Engineer: The target is large ribosomal subunit protein bL21 from the Microgenomates group, possibly one domain of it: MKYAVMAISGSQYLVEESKQYTVDRLKAKEGDKLNSNQVLLIVDDKSVKIGQPLVKDAKIEYKVIKHYKGKKLRVFTYKAKSRYRRRIGFRPYLTDIQILKISTATKAKK

The starting binder is this nanobody: QVQLVESGGGLVQPGGSLRLSCAASGSNVITLNMGWYRQAPGKQRELVAHINIFGSINYADSVKGRFTISRDNAKNTVYLQMNSLKPEDTAVYYCNELYVYLSGEPGKVSGIGESWGQGTQVTVSS

Structure prediction before any mutation:
């Protein structure tokens, strides 16, 4: 059983192998399989590897499942000097991904 | 930030037993891993035992069958029961917790934290 903290789409996420997650919109196309080395932490049954800032030779393979607009959110804006308050409707652009594999490669030293 | 307080160390004869406790305090975190490390004089700190968020436990080979890690979630406390102690178990024992800070948005975390206790001395000597 492995889990990791990865940086993707400008945020950090706690992820497990074989699970799906919703992240801020990615540019990749639906169905793409991608690898990321933006791995800040890996934990498995035998070890803990903490990045400094990234875990050396780590990668996370994931699949882009779909892109969509999320549920409408209300954003309230208030300015101390303003004569008005506004409600602003906003729907975030999102991407669902599935984590396929979390791994580290061991390289032989010279 | 999580604070860890250890207790239960001391002096014991070979073959004896000790139970270490580590109480954790903190808010707005998810605990990923808790465990015990030890460091003898002049040596590197080494893993003794840990338990992860899934309940999986790992022991160093040198302590398997003699040491038992357990967790009381109601008290946010992890224990290390040390039986059949040997002189080579003499070290300062440190509690460690690895955690993430909650961001308030689903699935997102705002950072990784790691905390260590102050250490408790265990001395096994005849």
């Amino acid at each position: 059983m492995k889990y990791a903290v990865m940086a993707i789409s400008g945020s950090q996420y706690l992820v497990e192998e074989s699970k799906q997650y919703t992240v801020d919109r990615l540019k990749a196309k639906e169905g793409d399989k991608l690898n990321s080395n933006q791995v800040l932490l890996i934990v498995d049954d035998k070890s803990v590897k903490i990045g400094q800032p990234l875990v050396k030779d780590a990668k996370i393979e994931y699949k882009v499942i779909k892109h969509y607009k999320g549920k409408k959110l209300r954003v309230f804006t208030y300015k101390a000097k303003s004569r008005y308050r506004r409600r602003i409707g906003f729907r975030p652009y999102l991407t669902d991904i599935q984590i396929l594999k979390i791994s580290t490669a061991t390289k032989a030293k010279k | 930030q999580v604070q860890l307080v250890e207790s239960g160390g001391g002096l014991v004869q070979p073959g004896g037993s000790l139970r270490l406790s580590c109480a954790a305090s903190g808010s707005n975190v998810i605990t990923l891993n808790m465990g015990w490390y030890r460091q003898a004089p002049g040596k590197q700190r080494e893993l003794v035992a840990h338990i992860n968020i899934f309940g999986s436990i790992n022991y160093a080979d040198s302590v398997k069958g003699r040491f038992t890690i357990s967790r009381d979630n109601a008290k946010n406390t992890v224990y290390l029961q040390m039986n059949s102690l040997k002189p080579e178990d003499t070290a300062v024992y440190y509690c460690n917790e690895l955690y993430v800070y909650l961001s308030g948005e689903p699935g997102k975390v705002s950072g990784i934290g790691e905390s260590w206790g102050q250490g408790t001395q265990v001395t096994v000597s005849s």

How does it sit on the target?

Analyst: Every structure and binding outcome here comes from prediction, and none from measurement. Numbering is sequential along each chain, with no antibody scheme applied.

In CDR1, binder L32 rests on target Y3 and L14. In CDR2, I53 and F54 gather around target Y3, while H50 and S56 hydrogen bond to target D45. CDR3 lays L98 and I112 on a hydrophobic strand surface formed by target V5, L40, L41 and I50. Its V109 pairs backbone to backbone with target Q12. Each variant is compared with the template, meaning the best design so far.

Engineer: What does K to L at position 108, in CDR3, do?

Analyst: It is computed to be neutral. Lysine lies against target S11 and Y13 and forms a salt bridge with D24. Leucine keeps only Y13, while binder F54 gains target V43. The salt bridge appears dispensable, but the template keeps lysine.

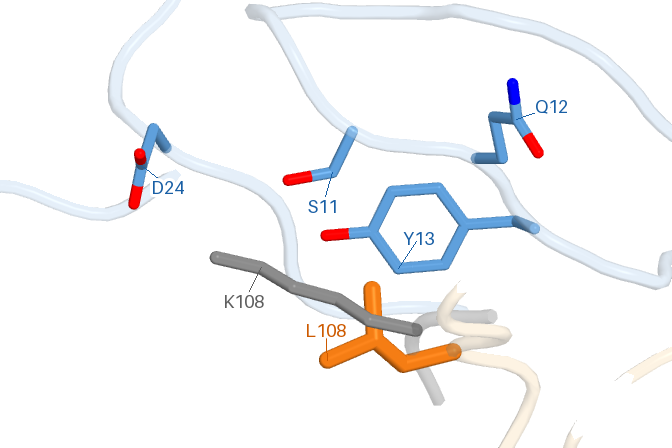
K to L at position 108 with target S11, Q12, Y13 and D24, showing the old side chain in gray, the new in orange and target residues in blue. These views use one predicted model apiece and draw its polar contacts as dashes; the text goes by what most predictions agree on, which may be fewer bonds.

Engineer: And N to L at position 58, in CDR2?

Analyst: By the model, binding is about as likely as before. Asparagine only grazes target D45 and K46, and leucine finds no lasting partner. Binder I112 loses target L41 without evident cost.

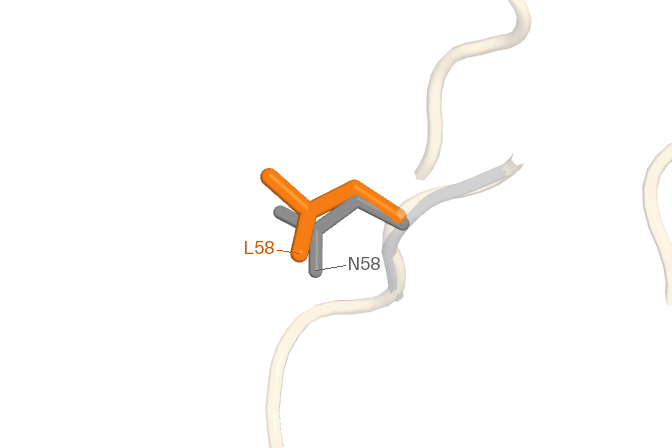
N to L at position 58, with the old binder overlaid on the new pose and no target residue close enough to draw.

Engineer: How about I to L at position 53, in the same loop?

Analyst: That is also computed to be neutral. Both isomers rest against target Y3, which seems to accept either hydrophobic shape.

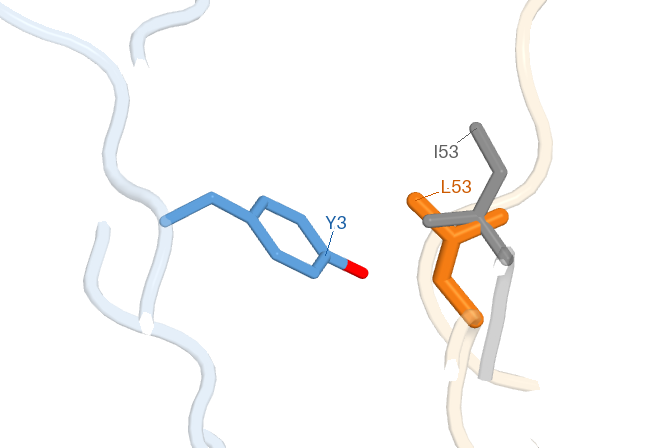
I to L at position 53, with target Y3.

Engineer: What happens with G to P at position 111, in CDR3?

Analyst: The variant is less likely to bind, by the model. Glycine only brushes target Q12, and with proline the binder cannot be placed reliably. Proline's ring may restrict a backbone shape the loop needs.

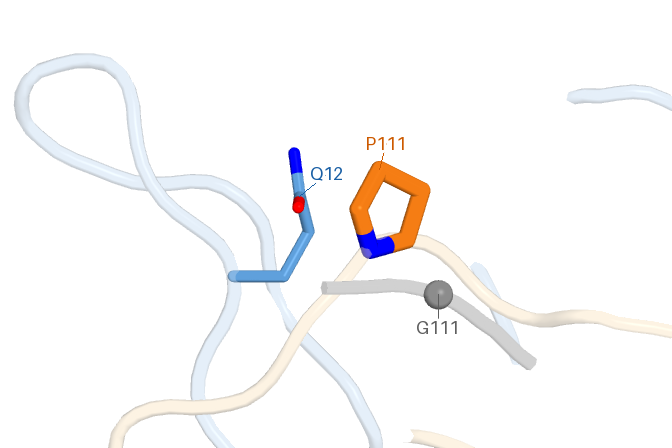
G to P at position 111, with target Q12.

Engineer: In CDR1, what about L to D at position 32?

Analyst: It is computed to be strongly unfavorable. Leucine covers target Y3 and L14, whereas the aspartate variant has no dependable pose. Burying a charge against those largely nonpolar side chains is probably costly.

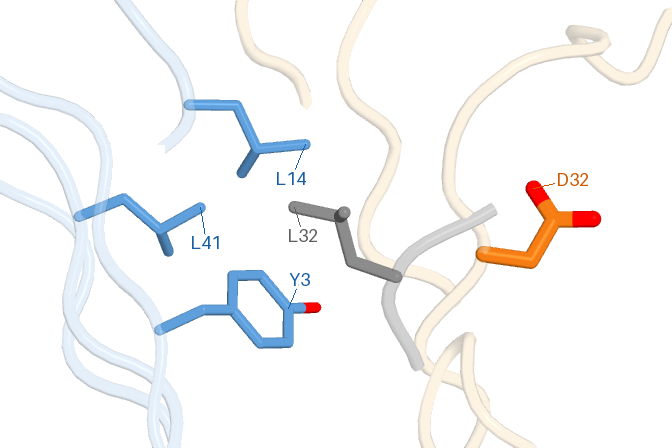
L to D at position 32, with target Y3, L14 and L41.

Engineer: And S to N at position 56, in CDR2?

Analyst: The predicted likelihood of binding hardly moves. Serine hydrogen bonds to target D45, and asparagine sits against it without that bond. Another small polar residue seems acceptable, and the starting design remains the template.

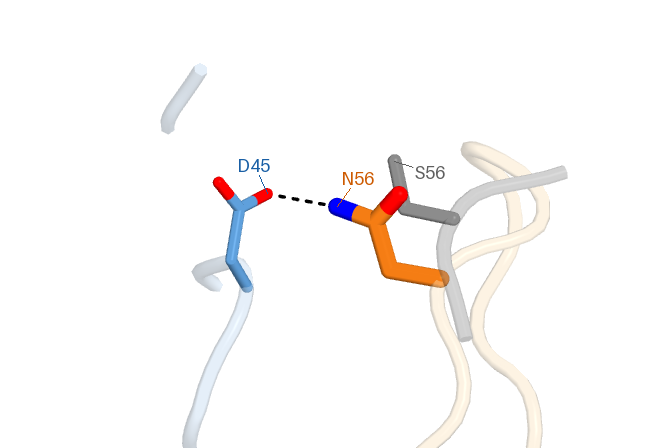
S to N at position 56, with target D45.

Engineer: What comes of S to R at position 110, in CDR3?

Analyst: This variant is much more likely to bind, by the model, and becomes the template. Serine and arginine both merely skim target Q12, so the local contacts don't explain the gain. Elsewhere, binder N58 acquires a hydrogen bond to the backbone of target K46, which may reflect a shift in how the binder sits.

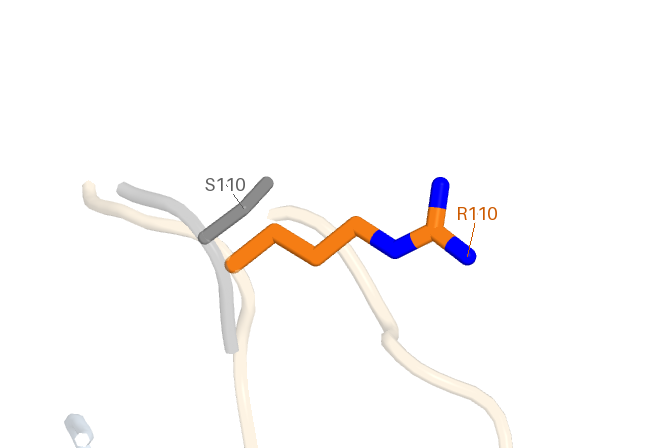
S to R at position 110, with no target residue close enough to draw.

Engineer: With R110 in place, how does V to F at position 100 fare?

Analyst: It is computed to be highly unfavorable. This CDR3 valine lightly touches target V5 and L14, and phenylalanine leaves the pose uncertain. There may be too little room for an aromatic ring.

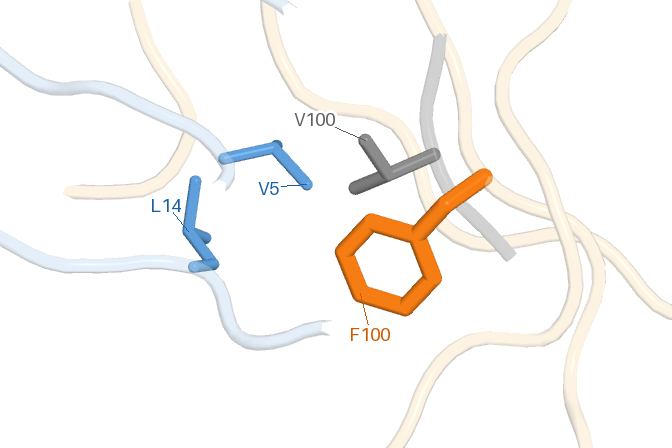
V to F at position 100, with target V5 and L14.

Engineer: What about N to G at position 33, in CDR1?

Analyst: By the model, binding becomes far less likely. Asparagine leans on target V48, while glycine holds no steady contact, and the bond from binder N58 to target K46 also goes. Removing the side chain probably costs packing and may loosen the loop.

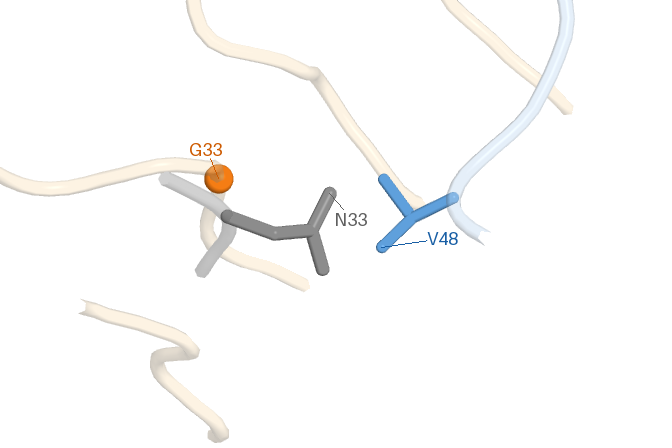
N to G at position 33, with target V48.

Engineer: And P to A at position 106, in CDR3?

Analyst: That mutation is computed to be unfavorable. Neither residue keeps in touch with the target, so contacts offer no explanation. Proline may help hold the loop in shape.

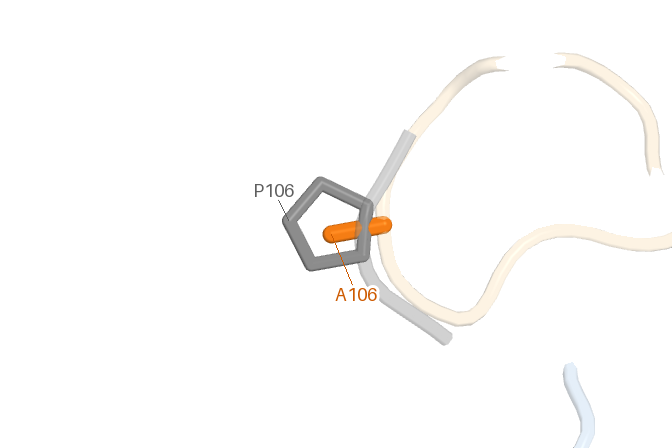
P to A at position 106, with no target residue close enough to draw.

Engineer: How does F to Y at position 54, in CDR2, turn out?

Analyst: The variant is less likely to bind, by the model. In this template, phenylalanine spans target M1, K2, Y3, V43 and D44. Tyrosine keeps M1 and Y3 and hydrogen bonds to target E16. Binder L32 moves from target L41 and V43 toward Y3, and binder N33 loses target V48, although binder K108 gains a salt bridge with target D24. The new polar contacts apparently fail to repay the lost packing.

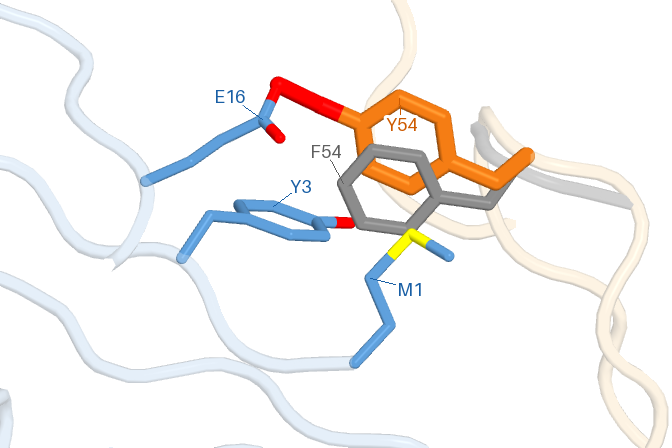
F to Y at position 54, with target M1, Y3 and E16 and the old binder overlaid on the new pose.

Engineer: What does S to V at position 56 do?

Analyst: It is computed to be unfavorable. Both residues touch target D45, but valine cannot make serine's hydrogen bond to its backbone. Since asparagine is tolerated without a bond in the starting design, valine's branched, nonpolar side chain may be the larger problem.

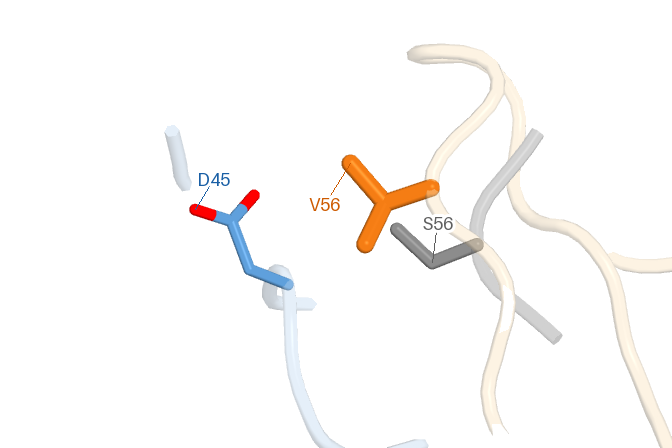
S to V at position 56, with target D45.

Engineer: And N to R at position 33?

Analyst: This mutation is computed to be favorable, so R33 joins R110 in the template. Arginine keeps asparagine's contact with target V48, while binder L32 loses target V43 and binder N58 loses its bond to target K46. Those changes don't account for the gain. Arginine's long hydrocarbon stem may cover V48 better, which would also fit the result with glycine.

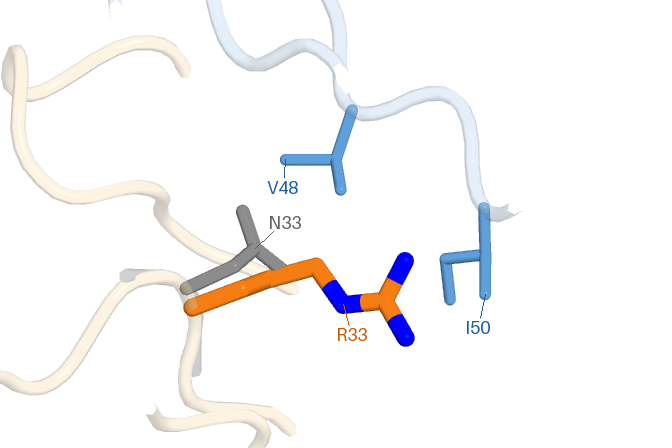
N to R at position 33, with target V48 and I50.

Engineer: What about I to L at position 112, in CDR3?

Analyst: By the model, that variant is far less likely to bind. Isoleucine reaches target V5, L40 and L41, but leucine reaches only L41. The two are equal in size and similarly hydrophobic, so this patch seems sensitive to where the side chain branches.

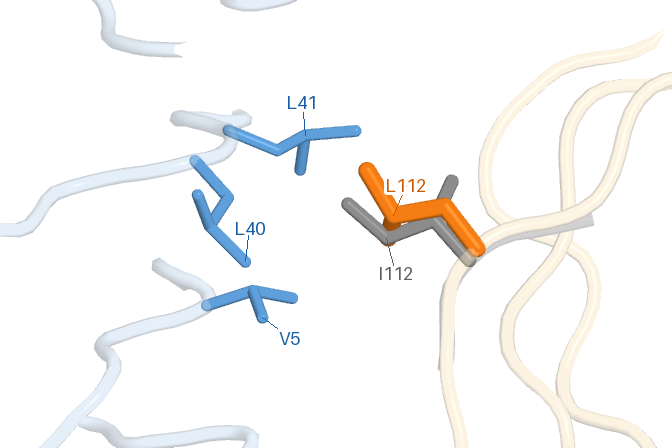
I to L at position 112, with target V5, L40 and L41.

Engineer: Next door, how does G to T at position 111 fare?

Analyst: It is computed to be neutral, and glycine stays. The faint contact with target Q12 disappears. Binder I30 and L32 gain target L14 and V43 respectively, while binder N52 and I112 lose target V43 and L41. Glycine thus looks replaceable, and proline's penalty is plausibly down to its unusual backbone.

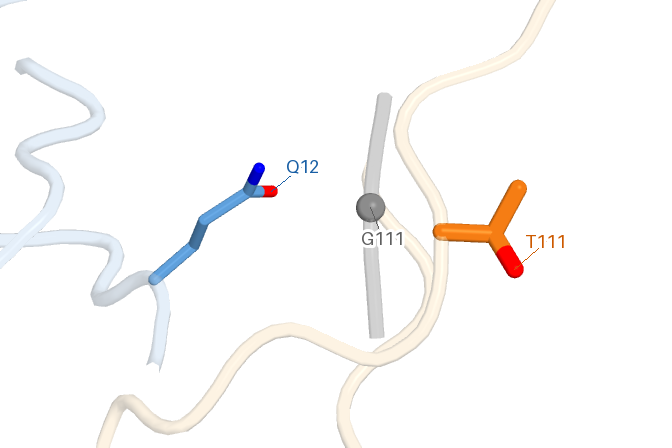
G to T at position 111, with target Q12.

Engineer: What happens with F to V at position 54?

Analyst: Binding is much less likely, by the model. Valine retains target M1 and Y3 but gives up K2, V43 and D44. Taken with tyrosine, this suggests that the site prefers a broad ring without a polar tip.

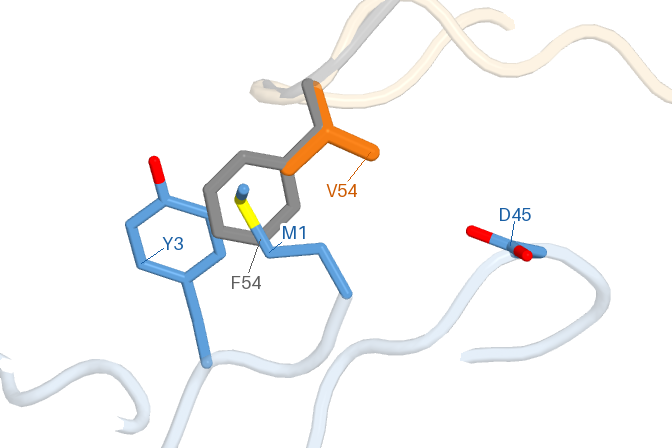
F to V at position 54, with target M1, Y3 and D45 and the old binder overlaid on the new pose.

Engineer: And S to E at position 56?

Analyst: It is computed to be strongly unfavorable. Serine bonds to the backbone of target D45, whereas glutamate yields no trustworthy pose. A longer, negative side chain is probably repelled by target D44 and D45.

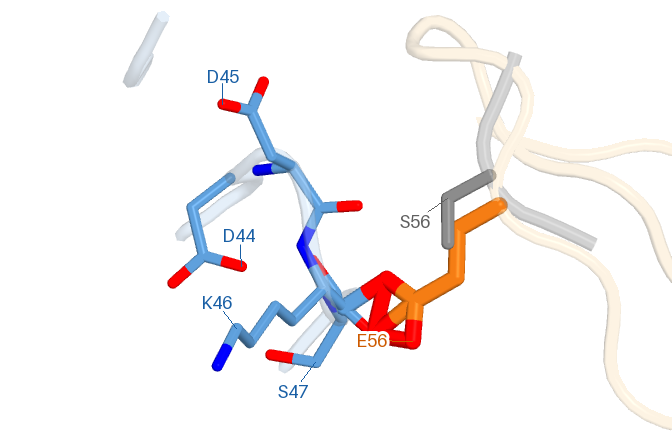
S to E at position 56, with target D44, D45, K46 and S47.

Engineer: How about L to E at position 98, in CDR3?

Analyst: The model makes this variant far less likely to bind. Leucine sits on target L41 and I50, and glutamate leaves both for V48. Other contacts rearrange too, with binder N52 losing target V43 and binder V109 losing target Y13. A carboxylate appears poorly suited to this hydrophobic surface.

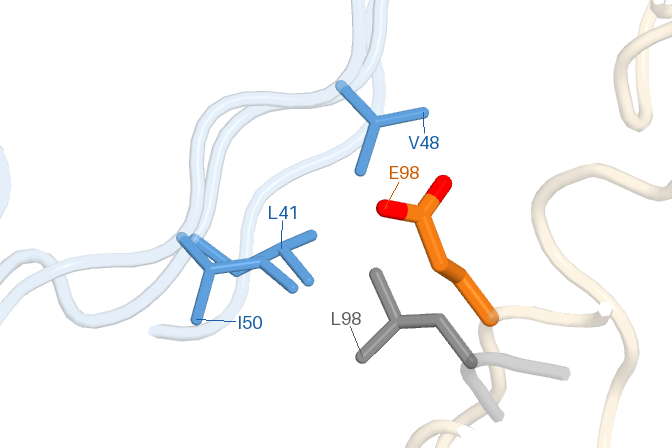
L to E at position 98, with target L41, V48 and I50.

Engineer: What does N to L at position 52, in CDR2, do?

Analyst: It is computed to be favorable and enters the template. Asparagine touches target V43 and hydrogen bonds to the backbone of D44, while leucine lies against target K46 and S47. Binder L98 gains target V48, and binder F54 loses target V43. The new packing may outweigh the lost hydrogen bond.

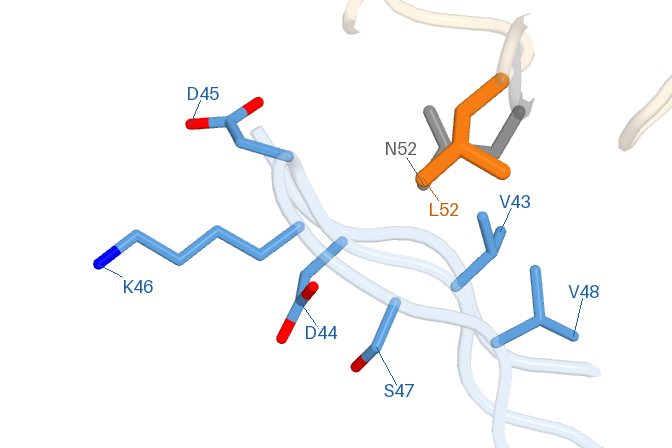
N to L at position 52, with target V43 through V48.

Engineer: Which design is best overall?

Analyst: The one combining S to R at position 110, N to R at position 33 and N to L at position 52. By the model, it is far more likely to bind than the start, and its interface is predicted with confidence.

Its sequence is: QVQLVESGGGLVQPGGSLRLSCAASGSNVITLRMGWYRQAPGKQRELVAHILIFGSINYADSVKGRFTISRDNAKNTVYLQMNSLKPEDTAVYYCNELYVYLSGEPGKVRGIGESWGQGTQVTVSS

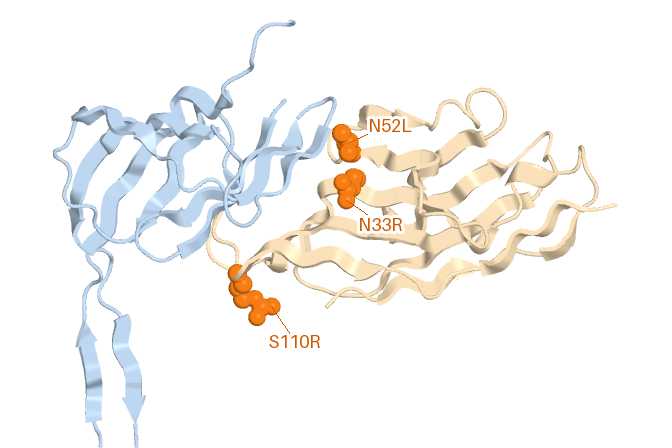
The final complex, with the target in pale blue, the binder in pale orange and side chains that differ from the start as orange spheres.

Engineer: So what does this target want from a binder?

Analyst: The predictions favor closely fitted hydrophobic side chains on its strands. Binder L32 and L98 meet target L41, with L98 extending to V48 and I50. Binder I112 fits target V5, L40 and L41, where even leucine is a poor substitute. Binder F54 supplies a nonpolar ring over the target's first three residues, while position 53 accepts isoleucine or leucine.

Around target D45 to V48, they favor leucine at binder position 52, arginine at 33 and a small, uncharged polar residue at 56. In the final CDR3, G107 and V109 form backbone hydrogen bonds with target L14 and Q12. Proline at 106 and arginine at 110 are preferred in that loop despite little or no direct contact.

The predictions argue against acidic residues at binder positions 32, 56 and 98, valine at 54 or 56, tyrosine at 54, glycine at 33, a bulky ring at 100 and proline at 111. Overall, they favor preserving well-fitted packing over trading it for an extra polar bond.